Engineer: The target is a CPBP family intramembrane metalloprotease from Simkania, possibly just one domain of it: MTTEVKDNFLQATFRPYFHVPTVRTVAIGLGIGAGALVTTYFCFESCPWFGKTFAGVELLPKTESKAILYGLGLVVGVVTPFFEESQHRAKLENPSHLDIGINSLFYGLISGLLPGSLELRVARVFLGTLTGLFFCAARVAADDVWAPAIAHTLCNLAALKSYF

The starting nanobody, numbered sequentially along its chain, is: QVKLEESGGGSVQTGGSLRLTCAASGRTPSITLMGWFRQAPGKEREFVSGIGWITGATGYADSVKGRFTISRDNAKNTVDLQMNSLKPEDTAIYYCAAIRPFGFPPFFGGYAYWGQGTQVTVSS

Predicted complex (target, then binder):
């Protein structure tokens, strides 16, 4: 007789992380996350027409409360990346190049759905697809969803540092 | 906080030249793009020129190409806009901007720091 244990939404979402990642997995996540950051900043630097599109596009509410800022930092900087990578990359077990391409493009298209000018939306599709490719690369290289979650967390924490 | 201070504005006749300077001071982390926007009476603020902080790559609005030149001095944290062959259509308040792009993938944005603006008036 087998008893089936049903996960609630939170358990299903975070179950892929219920193990200790290897040092190799952590290193892959950090290295690919740094690569994504450098590549993103290079895009902004190398084409001022591209970079100016993001002028004044603020993503977090303005506040002077440090408690609120640190709370947002935890949620946006850590919780959200782990949630997103569970939704997008945990399922990528032995993906084909087409699977990677579709996953990355879908991620970019989500970015492009956010409100903004056409120029901003196109730029977001490009950057979202590009970062999606980095996160897929981390997933494949480490064969562990911890790697893209770490890479994504690094990107978000770097962005949050700009607010402080 | 980044603080931007513009100088060099004023009045000039058609065909004349002006040089605008923007000095950045204070905390200047992770700025990757600096440049100039302008706003003429009754019009929306528009991009004029920008320069990548590290790469030095430049970009110009079509209306100013060939007449305006942007340059930077990283040692002084300044960005200059040399404006030649000025036209009455160039009359506007010119704003220095420093752009710090960021993203929480898939959400990409950028914080902009703005100067107070400097008036450029080109008379016929």
């Amino acid at each position: 007789m087998t008893t089936e244990v049903k996960d609630n939404f939170l358990q299903a979402t975070f179950r892929p992380y219920f193990h200790v990642p290897t040092v190799r997995t952590v290193a892959i996540g950090l290295g690919i996350g740094a690569g994504a950051l450098v590549t993103t900043y290079f895009c902004f630097e190398s084409c001022p027409w591209f970079g100016k599109t993001f002028a004044g596009v603020e993503l977090l509410p303005k506040t002077e409360s440090k408690a609120i800022l640190y709370g947002l930092g935890l949620v946006v900087g850590v919780v959200t990346p782990f949630f997103e990578e569970s939704q997008h990359r945990a399922k990528l077990e032995n993906p084909s190049h087409l699977d990677i391409g579709i996953n990355s493009l879908f991620y970019g298209l989500i970015s492009g759905l956010l409100p903004g000018s056409l120029e901003l939306r196109v730029a977001r599709v490009f950057l979202g697809t590009l970062t999606g490719l980095f996160f897929c690369a981390a997933r494949v290289a480490a064969d562990d969803v911890w790697a893209p979650a770490i890479a994504h967390t690094l990107c978000n924490l770097a962005a949050l540092k700009s607010y402080f | 906080q980044v603080k931007l201070e513009e100088s060099g504005g004023g009045s000039v006749q058609t065909g004349g030249s002006l040089r605008l300077t923007c000095a950045a001071s204070g905390r200047t982390p992770s700025i990757t793009l600096m440049g100039w926007f302008r706003q003429a009476p009754g019009k929306e603020r528009e991009f004029v020129s920008g320069i990548g902080w590290i790469t030095g790559a430049t970009g110009y609005a079509d209306s100013v190409k060939g007449r305006f030149t942007i340059s930077r001095d990283n040692a002084k944290n300044t960005v200059d806009l040399q404006m030649n062959s000025l036209k009455p259509e160039d009359t506007a308040i010119y704003y220095c901007a420093a752009i710090r792009p960021f993203g929480f993938p898939p959400f990409f944005g950028g914080y902009a720091y703005w100067g107070q603006g400097t008036q450029v008036t080109v008379s016929s």

Analyst: All structures here are predicted, and each verdict on binding is computed from the modelled interface rather than measured.

Engineer: The binder's Phe108, in CDR3, rests against the target's Phe54, Leu127, Gly128 and Thr131, and its backbone hydrogen-bonds to Arg124. What does F108L do?

Analyst: It makes a much poorer predicted binder. No reliable complex emerges, so there are no new contacts to read. Leucine is still hydrophobic, which suggests that this site needs something more, perhaps a flat ring.

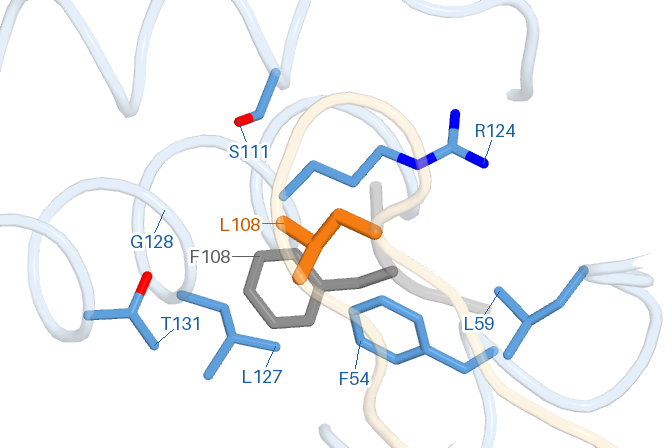
F108L beside the target's Phe54, Arg124, Leu127 and Thr131, with the old side chain gray, the new one orange and target residues blue. These views use one predicted model apiece and draw its polar contacts as dashes; the discussion ignores those that don't recur across predictions.

Engineer: What about P105H? This CDR3 proline sits against the target's Tyr107, Thr131, Phe135, His152 and Cys155, with backbone hydrogen bonds to Tyr107 and His152.

Analyst: The design is a poorer predicted binder. The histidine hydrogen-bonds to the target's Glu84 and the Tyr107 backbone and touches Ile110, but leaves the rest of proline's pocket. Proline's compact ring probably both fits that pocket and holds the loop in shape.

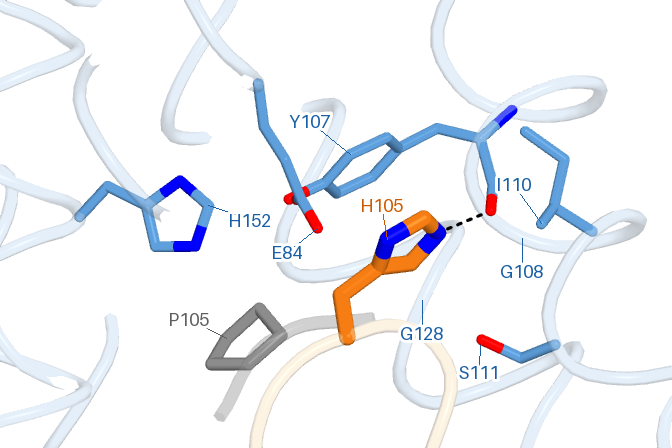
P105H with the target's Glu84, Tyr107, Ile110 and His152.

Engineer: Next, G103Y with F104H, both in CDR3. Gly103 only grazes the target's Cys155, Asn156 and Ala159, while Phe104 contacts Leu59, Leu60, Val76, Asn156, Ala159, Leu160 and Tyr163.

Analyst: Together they give a poorer predicted binder. The tyrosine reaches the target's Ala36, Leu37, Thr40, Thr131 and Cys155. The histidine hydrogen-bonds to Asn156 and the Val76 backbone but loses Leu60, Leu160 and Tyr163. Lost hydrophobic packing could be the cost, though neither substitution can be blamed alone.

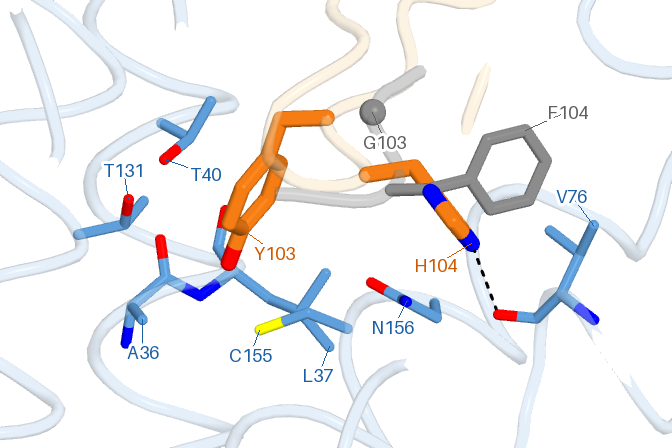
G103Y and F104H among the target's Leu37, Thr40, Val76, Cys155 and Asn156.

Engineer: And F104N by itself, replacing that same ring between the target's Leu59, Val76 and Leu160?

Analyst: That is also a poorer predicted binder. The asparagine hydrogen-bonds to the target's Tyr107, Thr131 and His152, where the binder's Pro105 normally sits. The binder shifts, and its Thr32, Leu33 and Phe47 lose contacts. The new bonds seem not to repay that displacement.

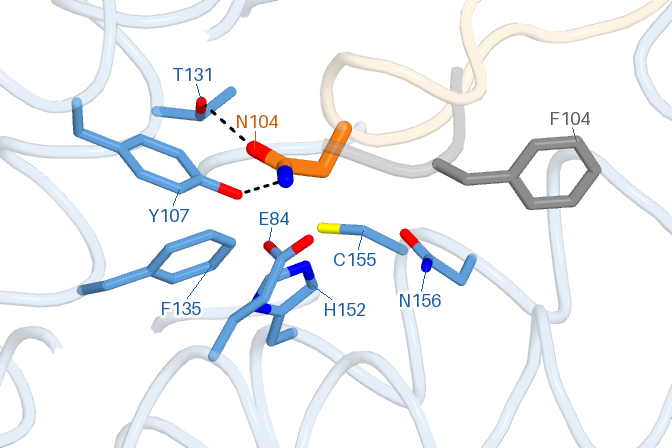
F104N with the target's Tyr107, Thr131, Phe135 and His152.

Engineer: Suppose only the binder's Gly103 changes, with G103T. The glycine hardly meets the target's Cys155, Asn156 and Ala159.

Analyst: This gives a better predicted binder, and it becomes the template. Threonine nestles against the target's Leu37, Thr40 and Cys155 and hydrogen-bonds to Thr40. A small side chain with both a methyl and a hydroxyl plausibly suits this partly polar space, which glycine leaves empty.

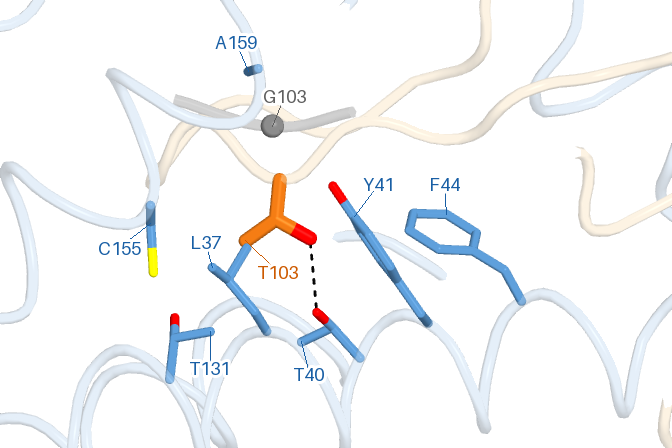
G103T near the target's Leu37, Thr40 and Cys155.

Engineer: On that template, how do P105L and F107V fare together? Pro105 occupies the pocket by the target's Phe135 and His152, and the binder's Phe107, also in CDR3, touches Val57, Leu59, Leu114 and Arg124.

Analyst: The pair yields a far poorer predicted binder, with no trustworthy placement on the target. Losing proline's rigidity could matter, as could shrinking the aromatic side chain, but this design cannot separate the two.

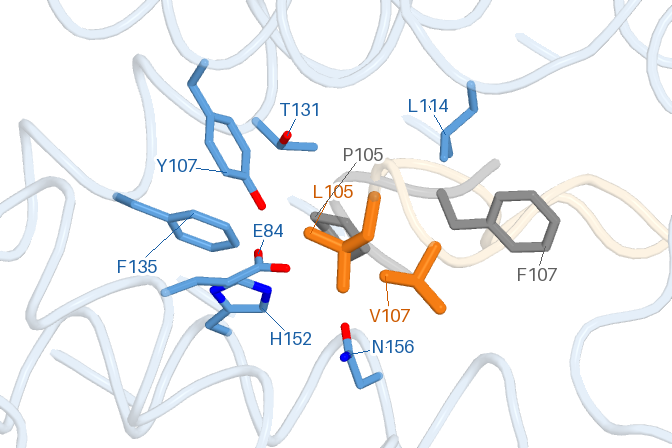
P105L and F107V with the target's Tyr107, Leu114, Phe135 and His152.

Engineer: The binder's Phe102, in CDR3, lies against the target's Val57, Leu59 and Ala159. What happens with F102L?

Analyst: The result is a better predicted binder and the new template. Leucine keeps the target's Ala159 and picks up Tyr163, giving up Val57 and Leu59. Nearby, the binder's Pro101 gains Tyr41, and Thr103 swaps its hydrogen bond from Thr40 to the Cys155 backbone. The smaller side chain may let the loop settle, though the contacts show no single cause.

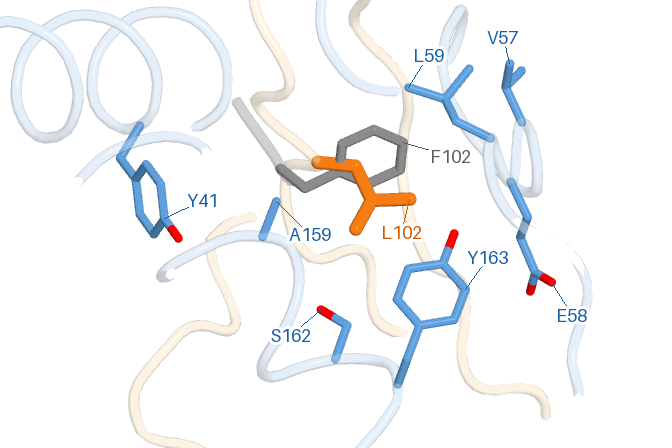
F102L beside the target's Val57, Leu59, Ala159 and Tyr163.

Engineer: What does F108G do? The binder's Phe108 now covers the target's Leu127, Gly128 and Thr131, with its backbone still bonded to Arg124.

Analyst: It leaves a much poorer predicted binder. Glycine merely brushes the target's Phe54, Arg124 and Leu127. The binder's Phe107 takes over the backbone bond to Arg124, but the ring's packing is gone, and the loop is probably more flexible too.

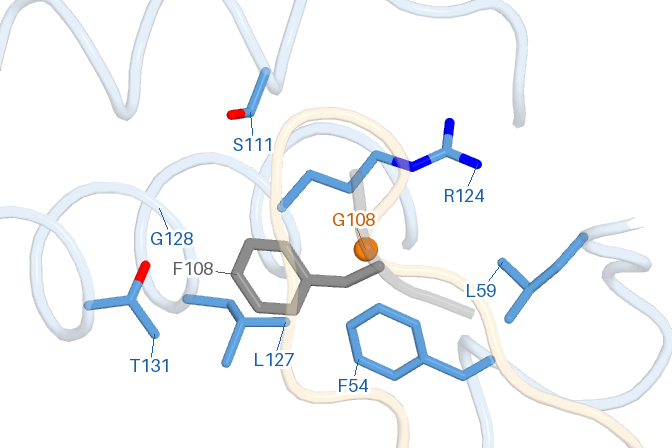
F108G with the target's Phe54, Arg124, Leu127 and Thr131.

Engineer: Over in CDR2, Gly52 makes only slight contact with the target's Glu45 and Pro48. How about G52S?

Analyst: That design is a far poorer predicted binder. Serine hydrogen-bonds to both the side chain and backbone of the target's Glu45. However, the binder's Trp53 loses its backbone bond to that glutamate, Ala57 leaves Ser46, and framework Phe47 leaves Trp49. Even a small side chain here seems to disturb how CDR2 wraps around Glu45.

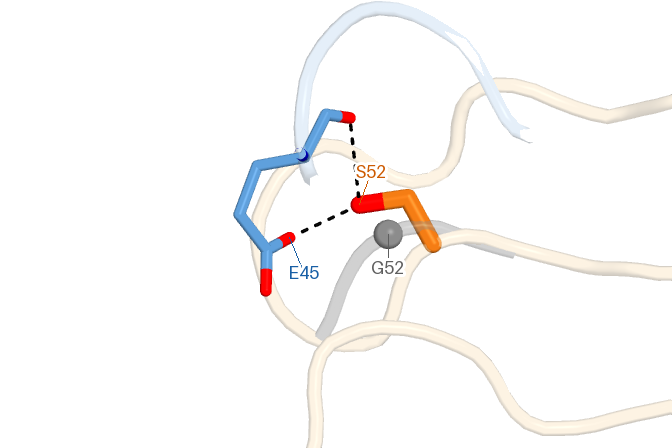
G52S next to the target's Glu45.

Engineer: Now G52Y with T103W. Gly52 lies just off the target's Glu45 and Pro48, while Thr103 touches Leu37 and Thr40 and bonds to the Cys155 backbone.

Analyst: A much poorer predicted binder results, with no dependable model of the complex. Both substitutions add large rings, so crowding is a reasonable guess. Serine's result casts suspicion on position 52, but either change could be responsible.

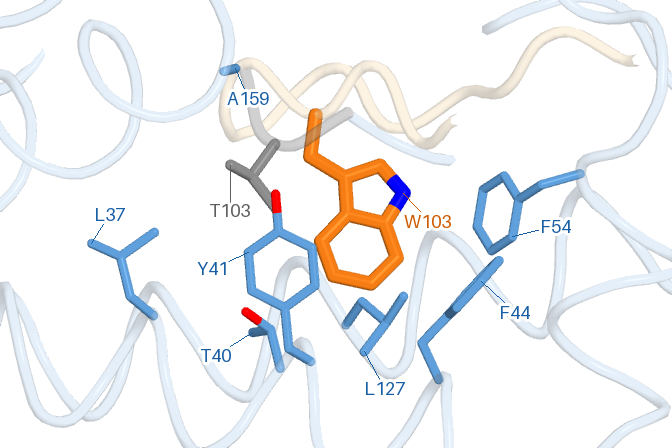
T103W among the target's Leu37, Thr40, Tyr41 and Phe44.

Engineer: What about F108H, replacing the binder's ring over the target's Leu127, Gly128 and Thr131, beside the backbone bond to Arg124?

Analyst: It is about as good a predicted binder as the template, which stays unchanged. Histidine retains the bond to the target's Arg124 and the contacts with Leu127 and Thr131. Given leucine and glycine here, a flat aromatic shape appears to count for more than hydrophobicity.

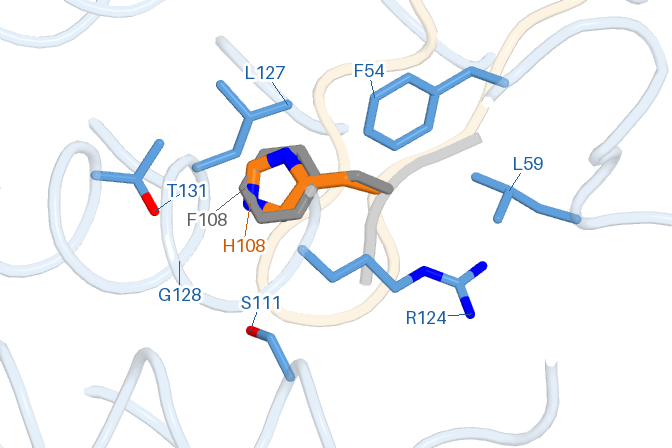
F108H beside the target's Arg124, Leu127, Gly128 and Thr131.

Engineer: The binder's Tyr111, in CDR3, leans on the target's Glu58, Lys62, Ser162 and Tyr163. What comes of Y111Q?

Analyst: The design is neither a better nor a poorer predicted binder to any clear degree, so the tyrosine stays. Glutamine trades that packing for a hydrogen bond to the target's Ser162. This fairly polar patch seems to accept either kind of contact.

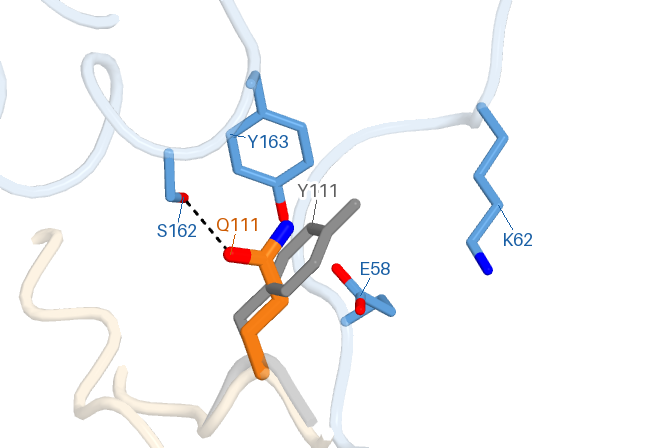
Y111Q with the target's Glu58, Lys62, Ser162 and Tyr163.

Engineer: Consider F104S with F107W. The binder's Phe104 spans the target's Leu59, Leu60, Val76, Asn156, Ala159, Leu160 and Tyr163, while its Phe107 touches only Leu114.

Analyst: This is a better predicted binder, and both substitutions enter the template. Serine keeps just the target's Leu59 and Asn156. Tryptophan stretches across Leu59, Val76, Thr80 and Leu114, with a backbone bond to Arg124, and the binder's Pro105 gains a backbone bond to Asn156. The serine may make room for tryptophan to take over part of the hydrophobic patch, but neither is tested alone.

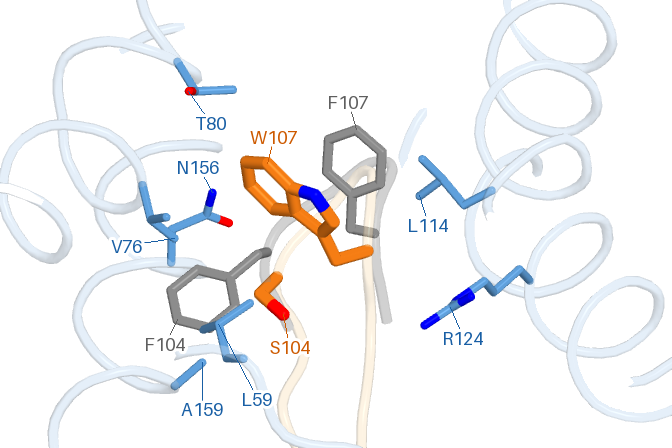
F104S and F107W near the target's Leu59, Val76, Thr80, Leu114 and Asn156.

Engineer: Pro101, in CDR3, rests on the target's Tyr41 and Phe44, with a backbone hydrogen bond to Tyr41. How does P101K compare?

Analyst: It comes out as a poorer predicted binder. Lysine still touches the target's Tyr41 and Phe44, adds Thr40 and bonds to the Leu37 backbone, but loses the bond to Tyr41. A flexible, charged chain probably suits this aromatic surface less well than a rigid proline.

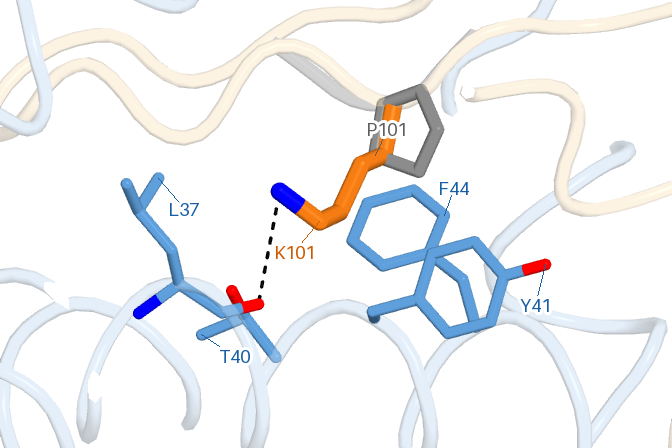
P101K with the target's Leu37, Thr40, Tyr41 and Phe44.

Engineer: And S104L? The binder's Ser104 touches the target's Leu59 and Asn156.

Analyst: Leucine makes it a poorer predicted binder. It adds the target's Val76 and Ala159, but the binder's Trp107 loses Val76 and Pro105 loses its bond to Asn156. Positions 104 and 107 appear to compete for the same space.

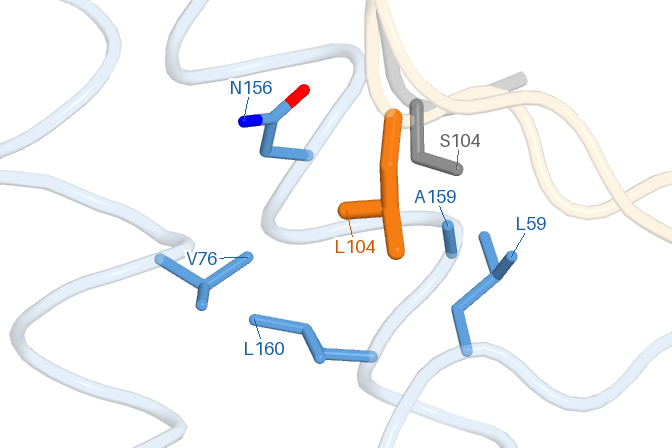
S104L beside the target's Leu59, Val76, Asn156 and Ala159.

Engineer: Which design is best overall?

Analyst: The one carrying F102L, G103T, F104S and F107W. It is a far better predicted binder than the start, with a confidently modelled interface: QVKLEESGGGSVQTGGSLRLTCAASGRTPSITLMGWFRQAPGKEREFVSGIGWITGATGYADSVKGRFTISRDNAKNTVDLQMNSLKPEDTAIYYCAAIRPLTSPPWFGGYAYWGQGTQVTVSS

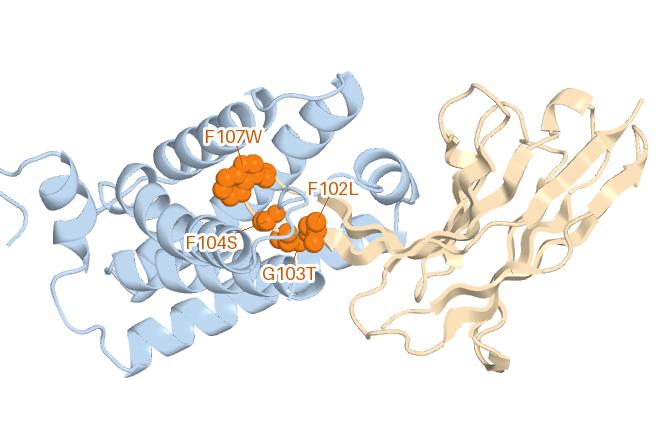
The whole final complex, with the target pale blue, the binder pale orange and side chains that differ from the start as orange spheres.

Engineer: So what does this target want from a binder?

Analyst: The predictions favor a CDR3 fitted closely among the target's helices. They favor proline at binder position 101 against Tyr41 and Phe44, and at 105 against Phe135 and His152. Leucine suits 102, a small threonine at 103 can bond to Thr40, and 108 needs a flat ring over Leu127 and Thr131. The target's Leu59 and Val76 are best covered by a large aromatic, here Trp107 paired with a small Ser104. Position 111 tolerates tyrosine or glutamine.

Outside CDR3, the modelled interface relies on binder residues 53 to 55 hydrogen-bonding to the target's Glu45, with glycine at 52. The predictions argue against a side chain at 52, losing the ring at 108, replacing either proline, or crowding Trp107 from 104. They also warn against new hydrogen bonds that displace contacts the binder already has.